The target is a DUF6922 domain-containing protein from Pirellulales.

Target sequence: MPELLRPLFWDCEFDQLSWQEHRDFVTRRILSVGTWESICWLRTRLSDSALREWIERRQGRGLSAQQLRFWELVLDLPSKMVDTWLVSPGRSTWQESSRG

Starting minibinder: MSSEVKAMMLLIFMALLDYSDASEEEIEEFLEENEEEIAELIENGDVDGLEELVREYFPEFSLEHFDKVFRNGISPESYERAKKFLERLR

Structure prediction before any mutation:
Amino acid sequence: MPELLRPLFWDCEFDQLSWQEHRDFVTRRILSVGTWESICWLRTRLSDSALREWIERRQGRGLSAQQLRFWELVLDLPSKMVDTWLVSPGRSTWQESSRG
Amino acid sequence: MSSEVKAMMLLIFMALLDYSDASEEEIEEFLEENEEEIAELIENGDVDGLEELVREYFPEFSLEHFDKVFRNGISPESYERAKKFLERLR
């Protein structure tokens, strides 16, 4: 993993992280708190369609409403689908339930 | 226009709209007048040149505005305006 990502993984052993073994964790972290440079790196590893599918598979969990609206426009996600995610009972119940 | 150029113009639009004092009209005029230069800078990977171009029109801009968009997202108002802008790029 490139050194530019190290500041984003302050809470774990960065030298033990790998893209091949920790893809979902790394993707989630970069999308949540990443810089433009870290986002550019992520997009060299995931195509736009793969990134779109990753977000869709999680129904936008892990991203705020305002972050989801940004990615909707950039990745051409259906607005009605994002609308559905944002009003999902799972998002309001327990407020960030860890059961995902 | 390529999808990369569209994505960059959209990113500049949203970053200036939510995180600067620029008006929507000023941002749209800048993007429409400079589309070809923006496309050339993207094609060459000239990130510093892109920042310099935007700063000629909006002196407070920096690439950190992009970081704010990624971390905080965009406001509901900017989302609606960005949607309309994107439709006009076609």

Every structure and effect here comes from a computed prediction of the interface, not from measurement.

Q: Binder Asn72 and Gly73, where helix 4 runs into a loop, both graze target Gln66 and Gln67. Is N72M+G73T harmful or helpful?

A: Very harmful, by prediction, so the starting design stays. Both new residues only brush target Gln66, and binder Val47 and Leu63 lose their packing on target Trp36. The turn may need glycine's flexibility, though neither substitution is tested alone.

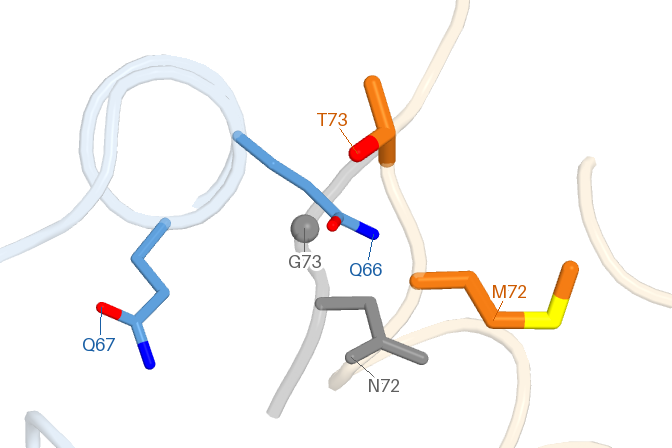
N72M+G73T near target Gln66 and Gln67, with old side chains gray, new ones orange and target residues blue. In every panel, a dashed line is a polar contact in that particular model; the text counts only contacts that most of the models share.

Q: In binder helix 1, Ala7 has no lasting contact and Met14 rests on target Phe70. Does A7I+M14F retain, exceed or fall short of the starting design's binding?

A: It exceeds it in the model, and both substitutions are kept. Ile7 reaches target Val74, while Phe14 covers target Phe70 and Leu73. Binder Lys6 also gains a salt bridge to target Asp76. Together, the larger side chains probably bury more of this hydrophobic surface.

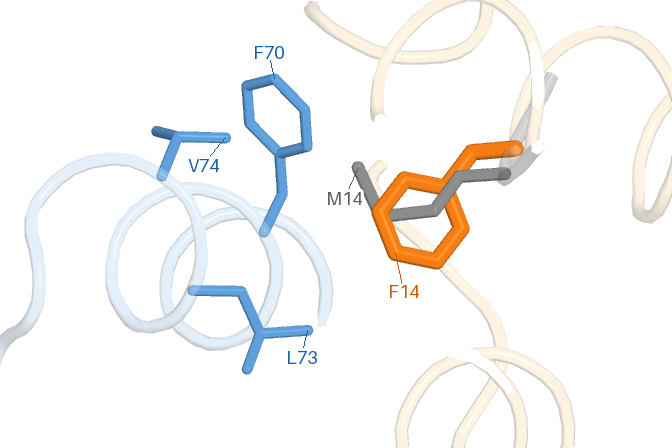
M14F beside target Phe70, Leu73 and Val74.

Q: The binder's own Phe70, in helix 4, sits against target Trp36, Ile39, Phe70 and Trp71. Does F70L raise predicted binding?

A: It does, and it is carried forward. Leu70 gives up target Trp71 but keeps the other contacts, and binder Ile7 now reaches target Arg43 and Trp71. The smaller side chain may let helix 1 settle more snugly.

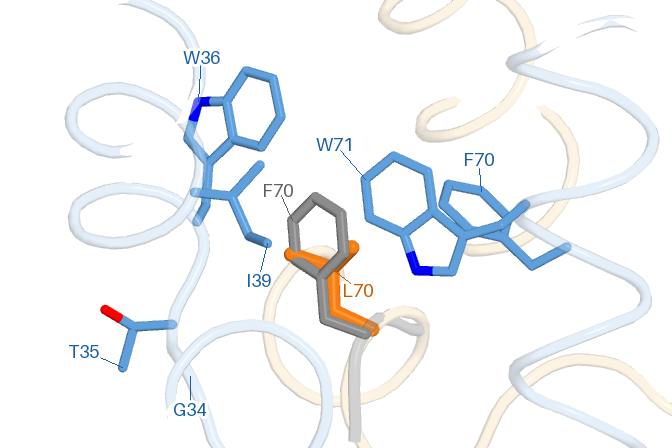
F70L among target Trp36, Ile39, Phe70 and Trp71.

Q: Binder Leu11, in helix 1, lies against target Phe70. Before L11I goes on an order sheet, is it expected to hurt binding?

A: Yes, predicted binding suffers, so Leu11 stays. Ile11 touches target Trp36 as well as Phe70, but binder Ile7 loses target Arg43 and Trp71. Branching next to the backbone may disturb how this helix sits.

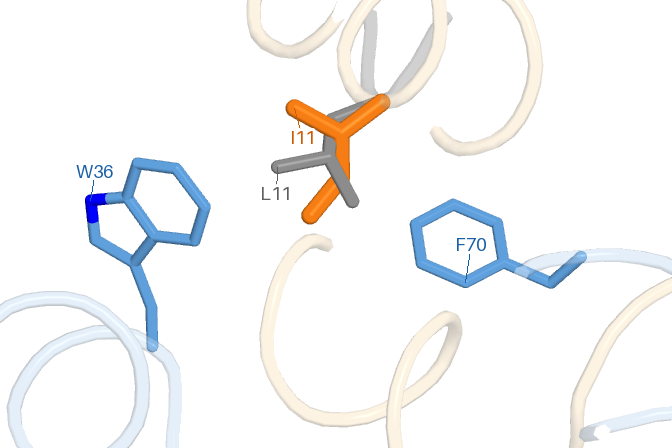
L11I beside target Trp36 and Phe70.

Q: Binder Glu4, in helix 1, forms a salt bridge with target Arg43. Binder Ile74, in the loop, lies on target Arg69 and Phe70 and shares a backbone hydrogen bond with Gln66. Suppose E4D+I74Y were present: would this be a poorer binder?

A: Yes, a poorer one in the model, and the pair is dropped. Asp4 keeps the salt bridge. Tyr74 hydrogen bonds to the target backbone at Gln66 and Phe70, but its packing moves to Gln66 and Trp94. The altered loop contacts seem the likelier cause, though they are not isolated.

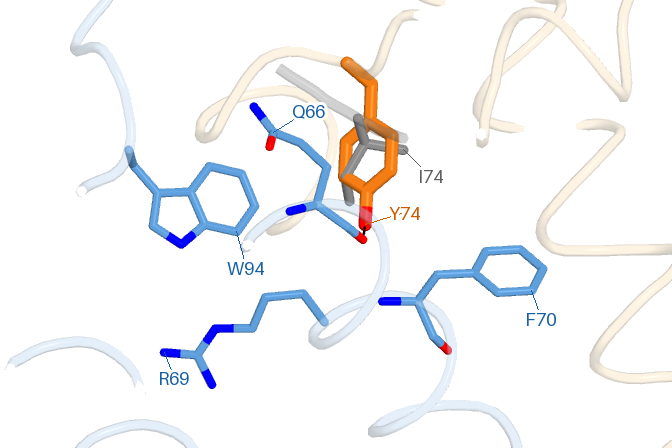
I74Y near target Gln66, Arg69, Phe70 and Trp94, with the old binder laid onto the new pose.

Q: Binder Ser75, in the same loop, only skims target Gln66. Is S75Q harmful or helpful?

A: Neither, by prediction, so Ser75 remains. Gln75 makes the same glancing contact, suggesting that a longer polar side chain finds little to hold here.

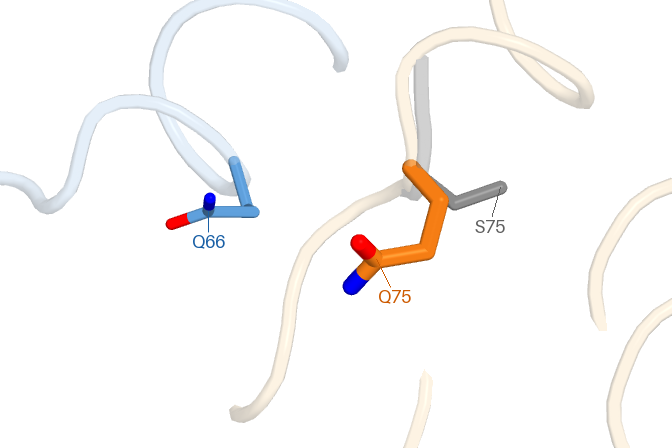
S75Q near target Gln66.

Q: Binder Leu70 nestles among target Trp36, Ile39 and Phe70, while binder Ile74 bonds to the backbone of target Gln66. Does L70F+I74F retain, exceed or fall short of the binding of the best design so far?

A: It falls short in the prediction and is set aside. Binder Phe70 misses target Trp36, and Phe74 touches target Gln66 and Phe70 without the backbone bond. The rings may be too bulky for the fit that the aliphatic residues allow.

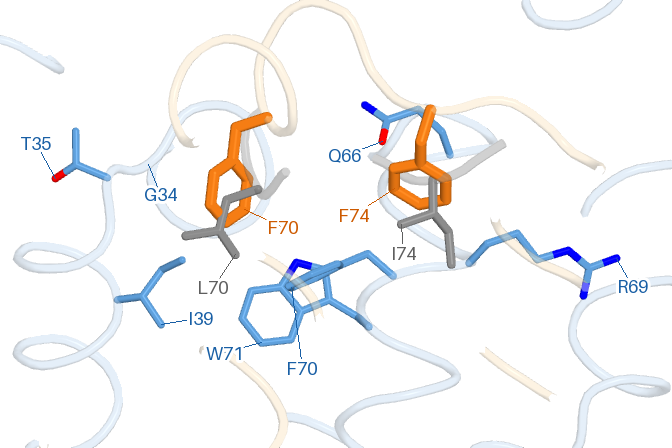
L70F+I74F among target Ile39, Gln66, Arg69 and Phe70.

Q: Binder Glu24, in helix 2, has no stable target contact, and binder Leu70 occupies the hydrophobic patch around target Ile39. Does E24P+L70F raise binding?

A: It doesn't; it lowers computed binding, and neither substitution is kept. Pro24 stays off the target. Binder Phe70 adds target Thr35 and Trp71, but binder Ile7 loses target Arg43 and Trp71, reversing its gain from F70L. That again suggests crowding, although proline could also strain helix 2.

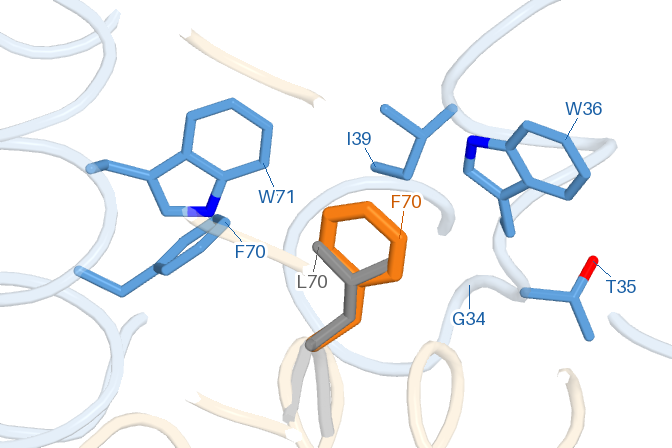
L70F among target Thr35, Trp36, Ile39, Phe70 and Trp71.

Q: Binder Leu11 contacts target Phe70, and binder Phe66, in helix 4, leans on target Trp36. Before anyone orders L11V+F66A, does it hurt binding?

A: Yes, modelled binding suffers badly, and the pair is rejected. Val11 touches target Trp36 and Phe70, but Ala66 holds nothing, and binder Leu10 slips off target Leu73. Removing the ring probably leaves a gap beside the tryptophan, though valine may share the blame.

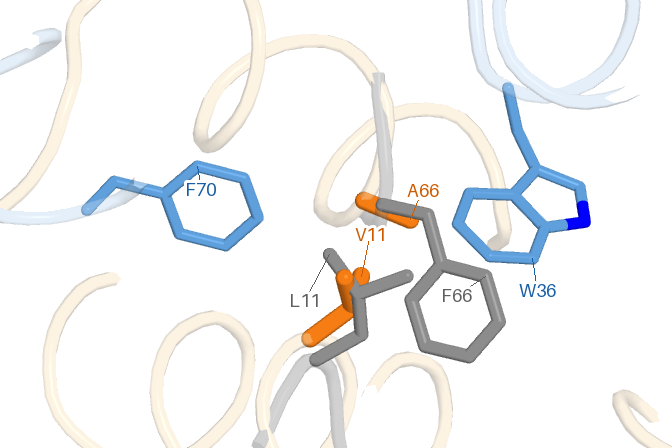
L11V+F66A beside target Trp36 and Phe70.

Q: In helix 4, the backbone of binder Arg71 hydrogen bonds to target Gln67. In helix 5, binder Ala82 grazes target Leu73. With R71V+A82P present, would this become a poorer binder?

A: Yes, it is predicted to, so neither is adopted. Val71 keeps the backbone bond and meets target Val33, while Pro82 has no lasting contact. Proline may distort helix 5, and losing arginine's charge may also matter.

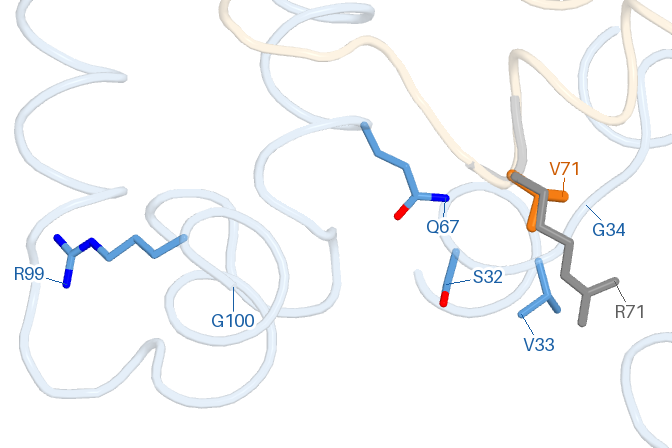
R71V near target Val33, Gln67 and Arg99.

Q: In binder helix 5, Pro76 brushes target Gln66 and Leu86 presses on target Leu73. Is P76E+L86Y harmful or helpful?

A: Harmful, according to the model, and it is discarded. Neither new residue holds on to the target, and binder Glu4 loses its salt bridge to target Arg43. Uncovering part of target Leu73 plausibly contributes.

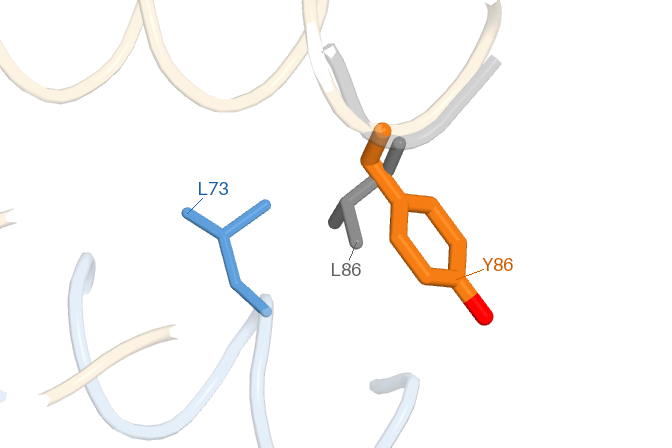
L86Y near target Leu73.

Q: Binder Ile7 touches target Arg43, Trp71 and Val74. Binder Tyr79, in helix 5, lies across target Arg69, Glu72 and Leu73, hydrogen bonding to Glu72. Does I7F+Y79R retain, exceed or fall short of the binding of the best design so far?

A: It roughly retains it in the prediction, and is not carried forward. Phe7 adds target Ile39 and Phe70. Arg79 forms a salt bridge with target Glu72 but sits near the like charge of target Arg69. Gains and costs may cancel.

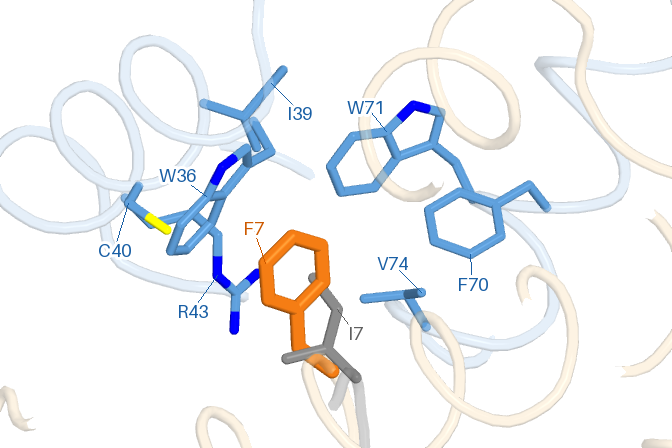
I7F among target Ile39, Arg43, Phe70, Trp71 and Val74.

Q: Binder Leu70 and Ile74 both touch target Phe70, and their backbones bond to target Gln67 and Gln66, respectively. Does L70Y+I74P raise binding?

A: It doesn't; predicted binding falls, and the pair is left behind. Tyr70 reaches target Trp71 but loses the bond to Gln67. Pro74 still bonds to target Gln66 but leaves Arg69. Tyrosine's bulk, proline's rigidity or both may spoil the fit.

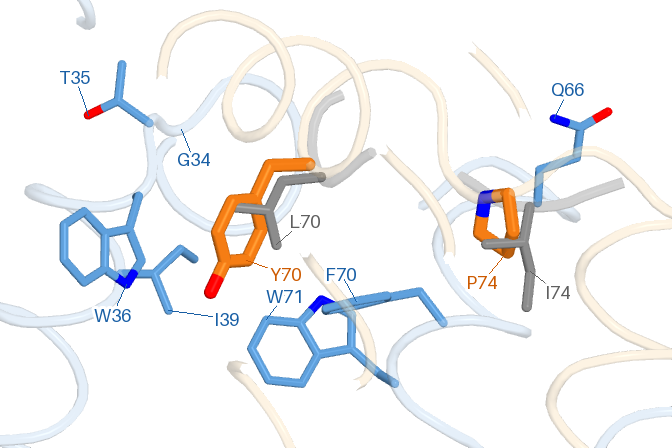
L70Y+I74P among target Trp36, Ile39, Gln66, Phe70 and Trp71.

Q: Binder Arg71 holds target Gln67 through its backbone. Before R71E is ordered, should we expect it to hurt binding?

A: Yes, computed binding suffers, so Arg71 stays. Glu71 makes the same bond, so the contacts do not explain the loss. Since this step and the earlier one with valine both remove a positive charge, longer-range electrostatics might be involved.

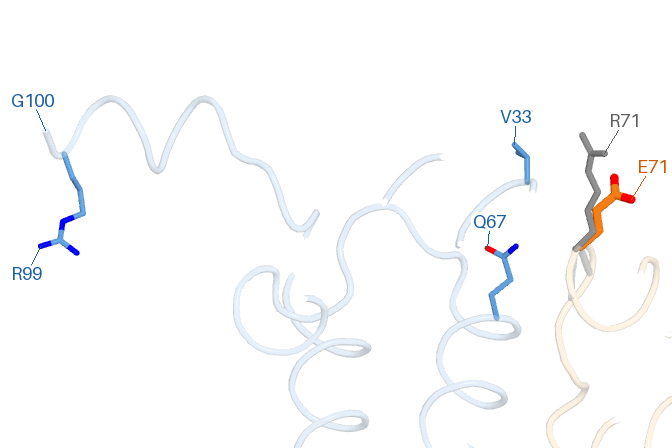
R71E near target Val33, Gln67, Arg99 and Gly100.

Q: Binder Leu11 rests on target Phe70, and binder Ala82 scarcely reaches target Leu73. Suppose L11F+A82L were present: would the binder be poorer?

A: Yes, poorer by prediction, and neither is retained. Phe11 adds target Trp36 and Leu82 settles on target Leu73, but binder Lys6 loses its bonds to target Leu73 and Asp76, and binder Ile7 leaves target Arg43. Every variant replacing Leu11 costs Ile7 some contact, suggesting that leucine's shape helps seat helix 1.

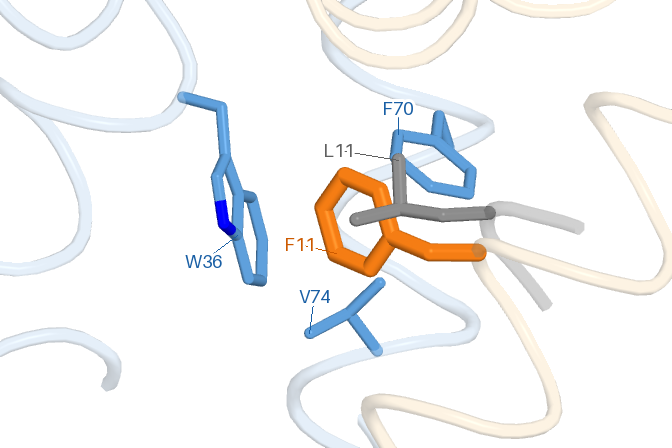
L11F beside target Trp36, Phe70 and Val74.

Q: Binder Met8, in helix 1, touches target Trp36, while binder Leu63, in helix 4, now has no firm contact. Is M8V+L63M harmful or helpful?

A: Helpful, the model predicts, and both join the best design so far. Val8 stays against target Trp36, which Met63 just grazes. Binder Ser3 gains a hydrogen bond to target Arg43 as binder Glu4 loses its salt bridge, and binder Lys6 meets target Val74. The fit around the tryptophan may improve, but neither substitution can be credited alone.

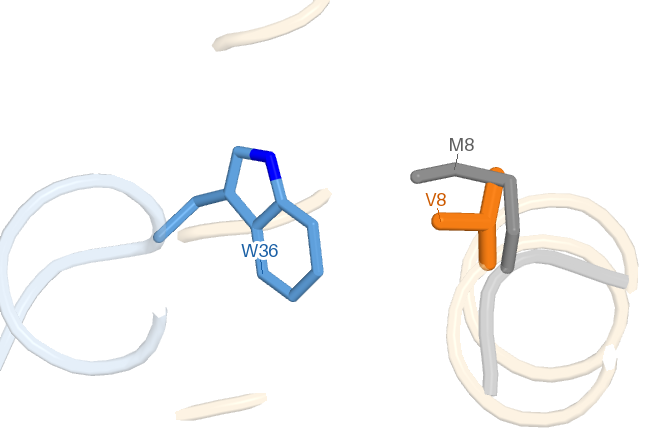
M8V beside target Trp36.

Q: Binder Leu70 still lies against target Trp36, Ile39 and Phe70, and binder Ser75 skims target Gln66. Does L70R+S75P retain, exceed or fall short of the binding of the best design so far?

A: It falls far short in the model and is rejected. Arg70 hydrogen bonds to the target backbone at Leu31, Ser32 and Gly34 but leaves Trp36, and Pro75 remains peripheral. Binder Leu10 loses target Leu73 and Val74. Placing a charge in a hydrophobic patch probably costs more than the new bonds repay, though proline may contribute.

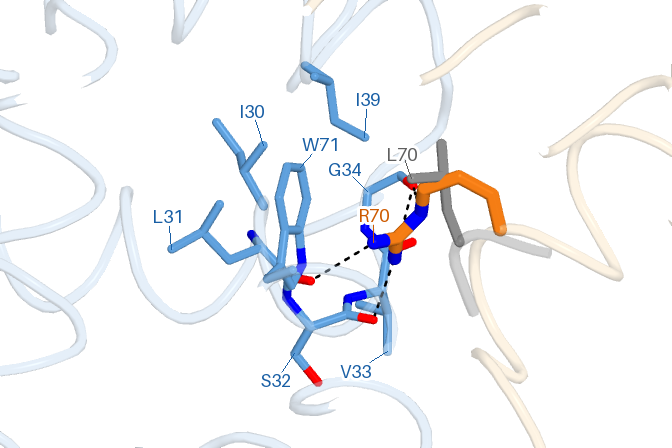
L70R among target Leu31, Ser32, Gly34 and Ile39.

Q: Binder Glu87, in helix 5, makes no persistent contact with the target. Does E87K raise binding?

A: It doesn't; predicted binding is flat, and Glu87 stays. Lys87 also sits clear of the target, which likely explains why reversing the charge matters little.

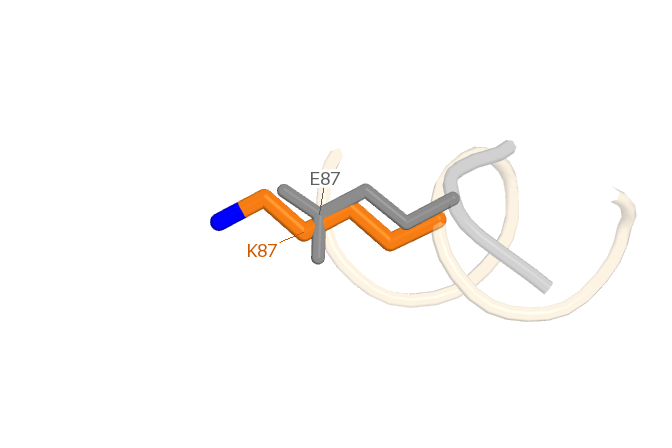
E87K, with no target residue close enough to draw.

The best design overall carries A7I+M8V+M14F+L63M+F70L and is predicted to bind far better than the start, with a confidently modelled interface.

Final sequence: MSSEVKIVMLLIFFALLDYSDASEEEIEEFLEENEEEIAELIENGDVDGLEELVREYFPEFSMEHFDKVLRNGISPESYERAKKFLERLR

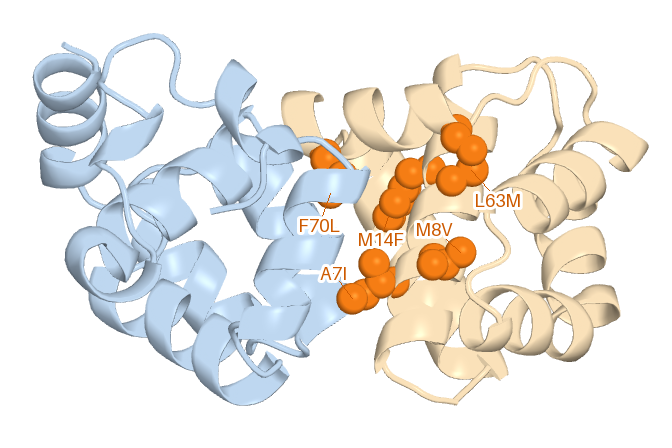
The final complex, with the target pale blue, the binder pale orange and side chains that differ from the start as orange spheres.

The predictions favor a binder that covers target Trp36, Ile39, Phe70, Leu73 and Val74 with closely fitted hydrophobic side chains. In binder helix 1, that means aliphatic residues at 7, 8 and 10, leucine at 11 and phenylalanine at 14. Helix 4 does best with Phe66 against target Trp36 and leucine at 70, the only gain traced to a single substitution. Binder Ile74 anchors the loop, while Tyr79 and Leu86 cover target Leu73.

Polar contacts ring this core in the favored model: binder Ser3 with target Arg43 and Asp48, binder Lys6 with target Asp76, binder Asp67 with the backbone of target Trp36, binder Tyr79 with target Glu72, and the binder backbone with target Gln66 and Gln67.

The predictions also favor keeping binder Arg71 and the Asn72–Gly73 turn. They argue against aromatic or charged residues at binder position 70, aromatics or proline at 74, alanine at 66 and the replacements tried at 11, though much of that evidence comes from paired substitutions. An added contact tends not to help when it displaces those its neighbors already make.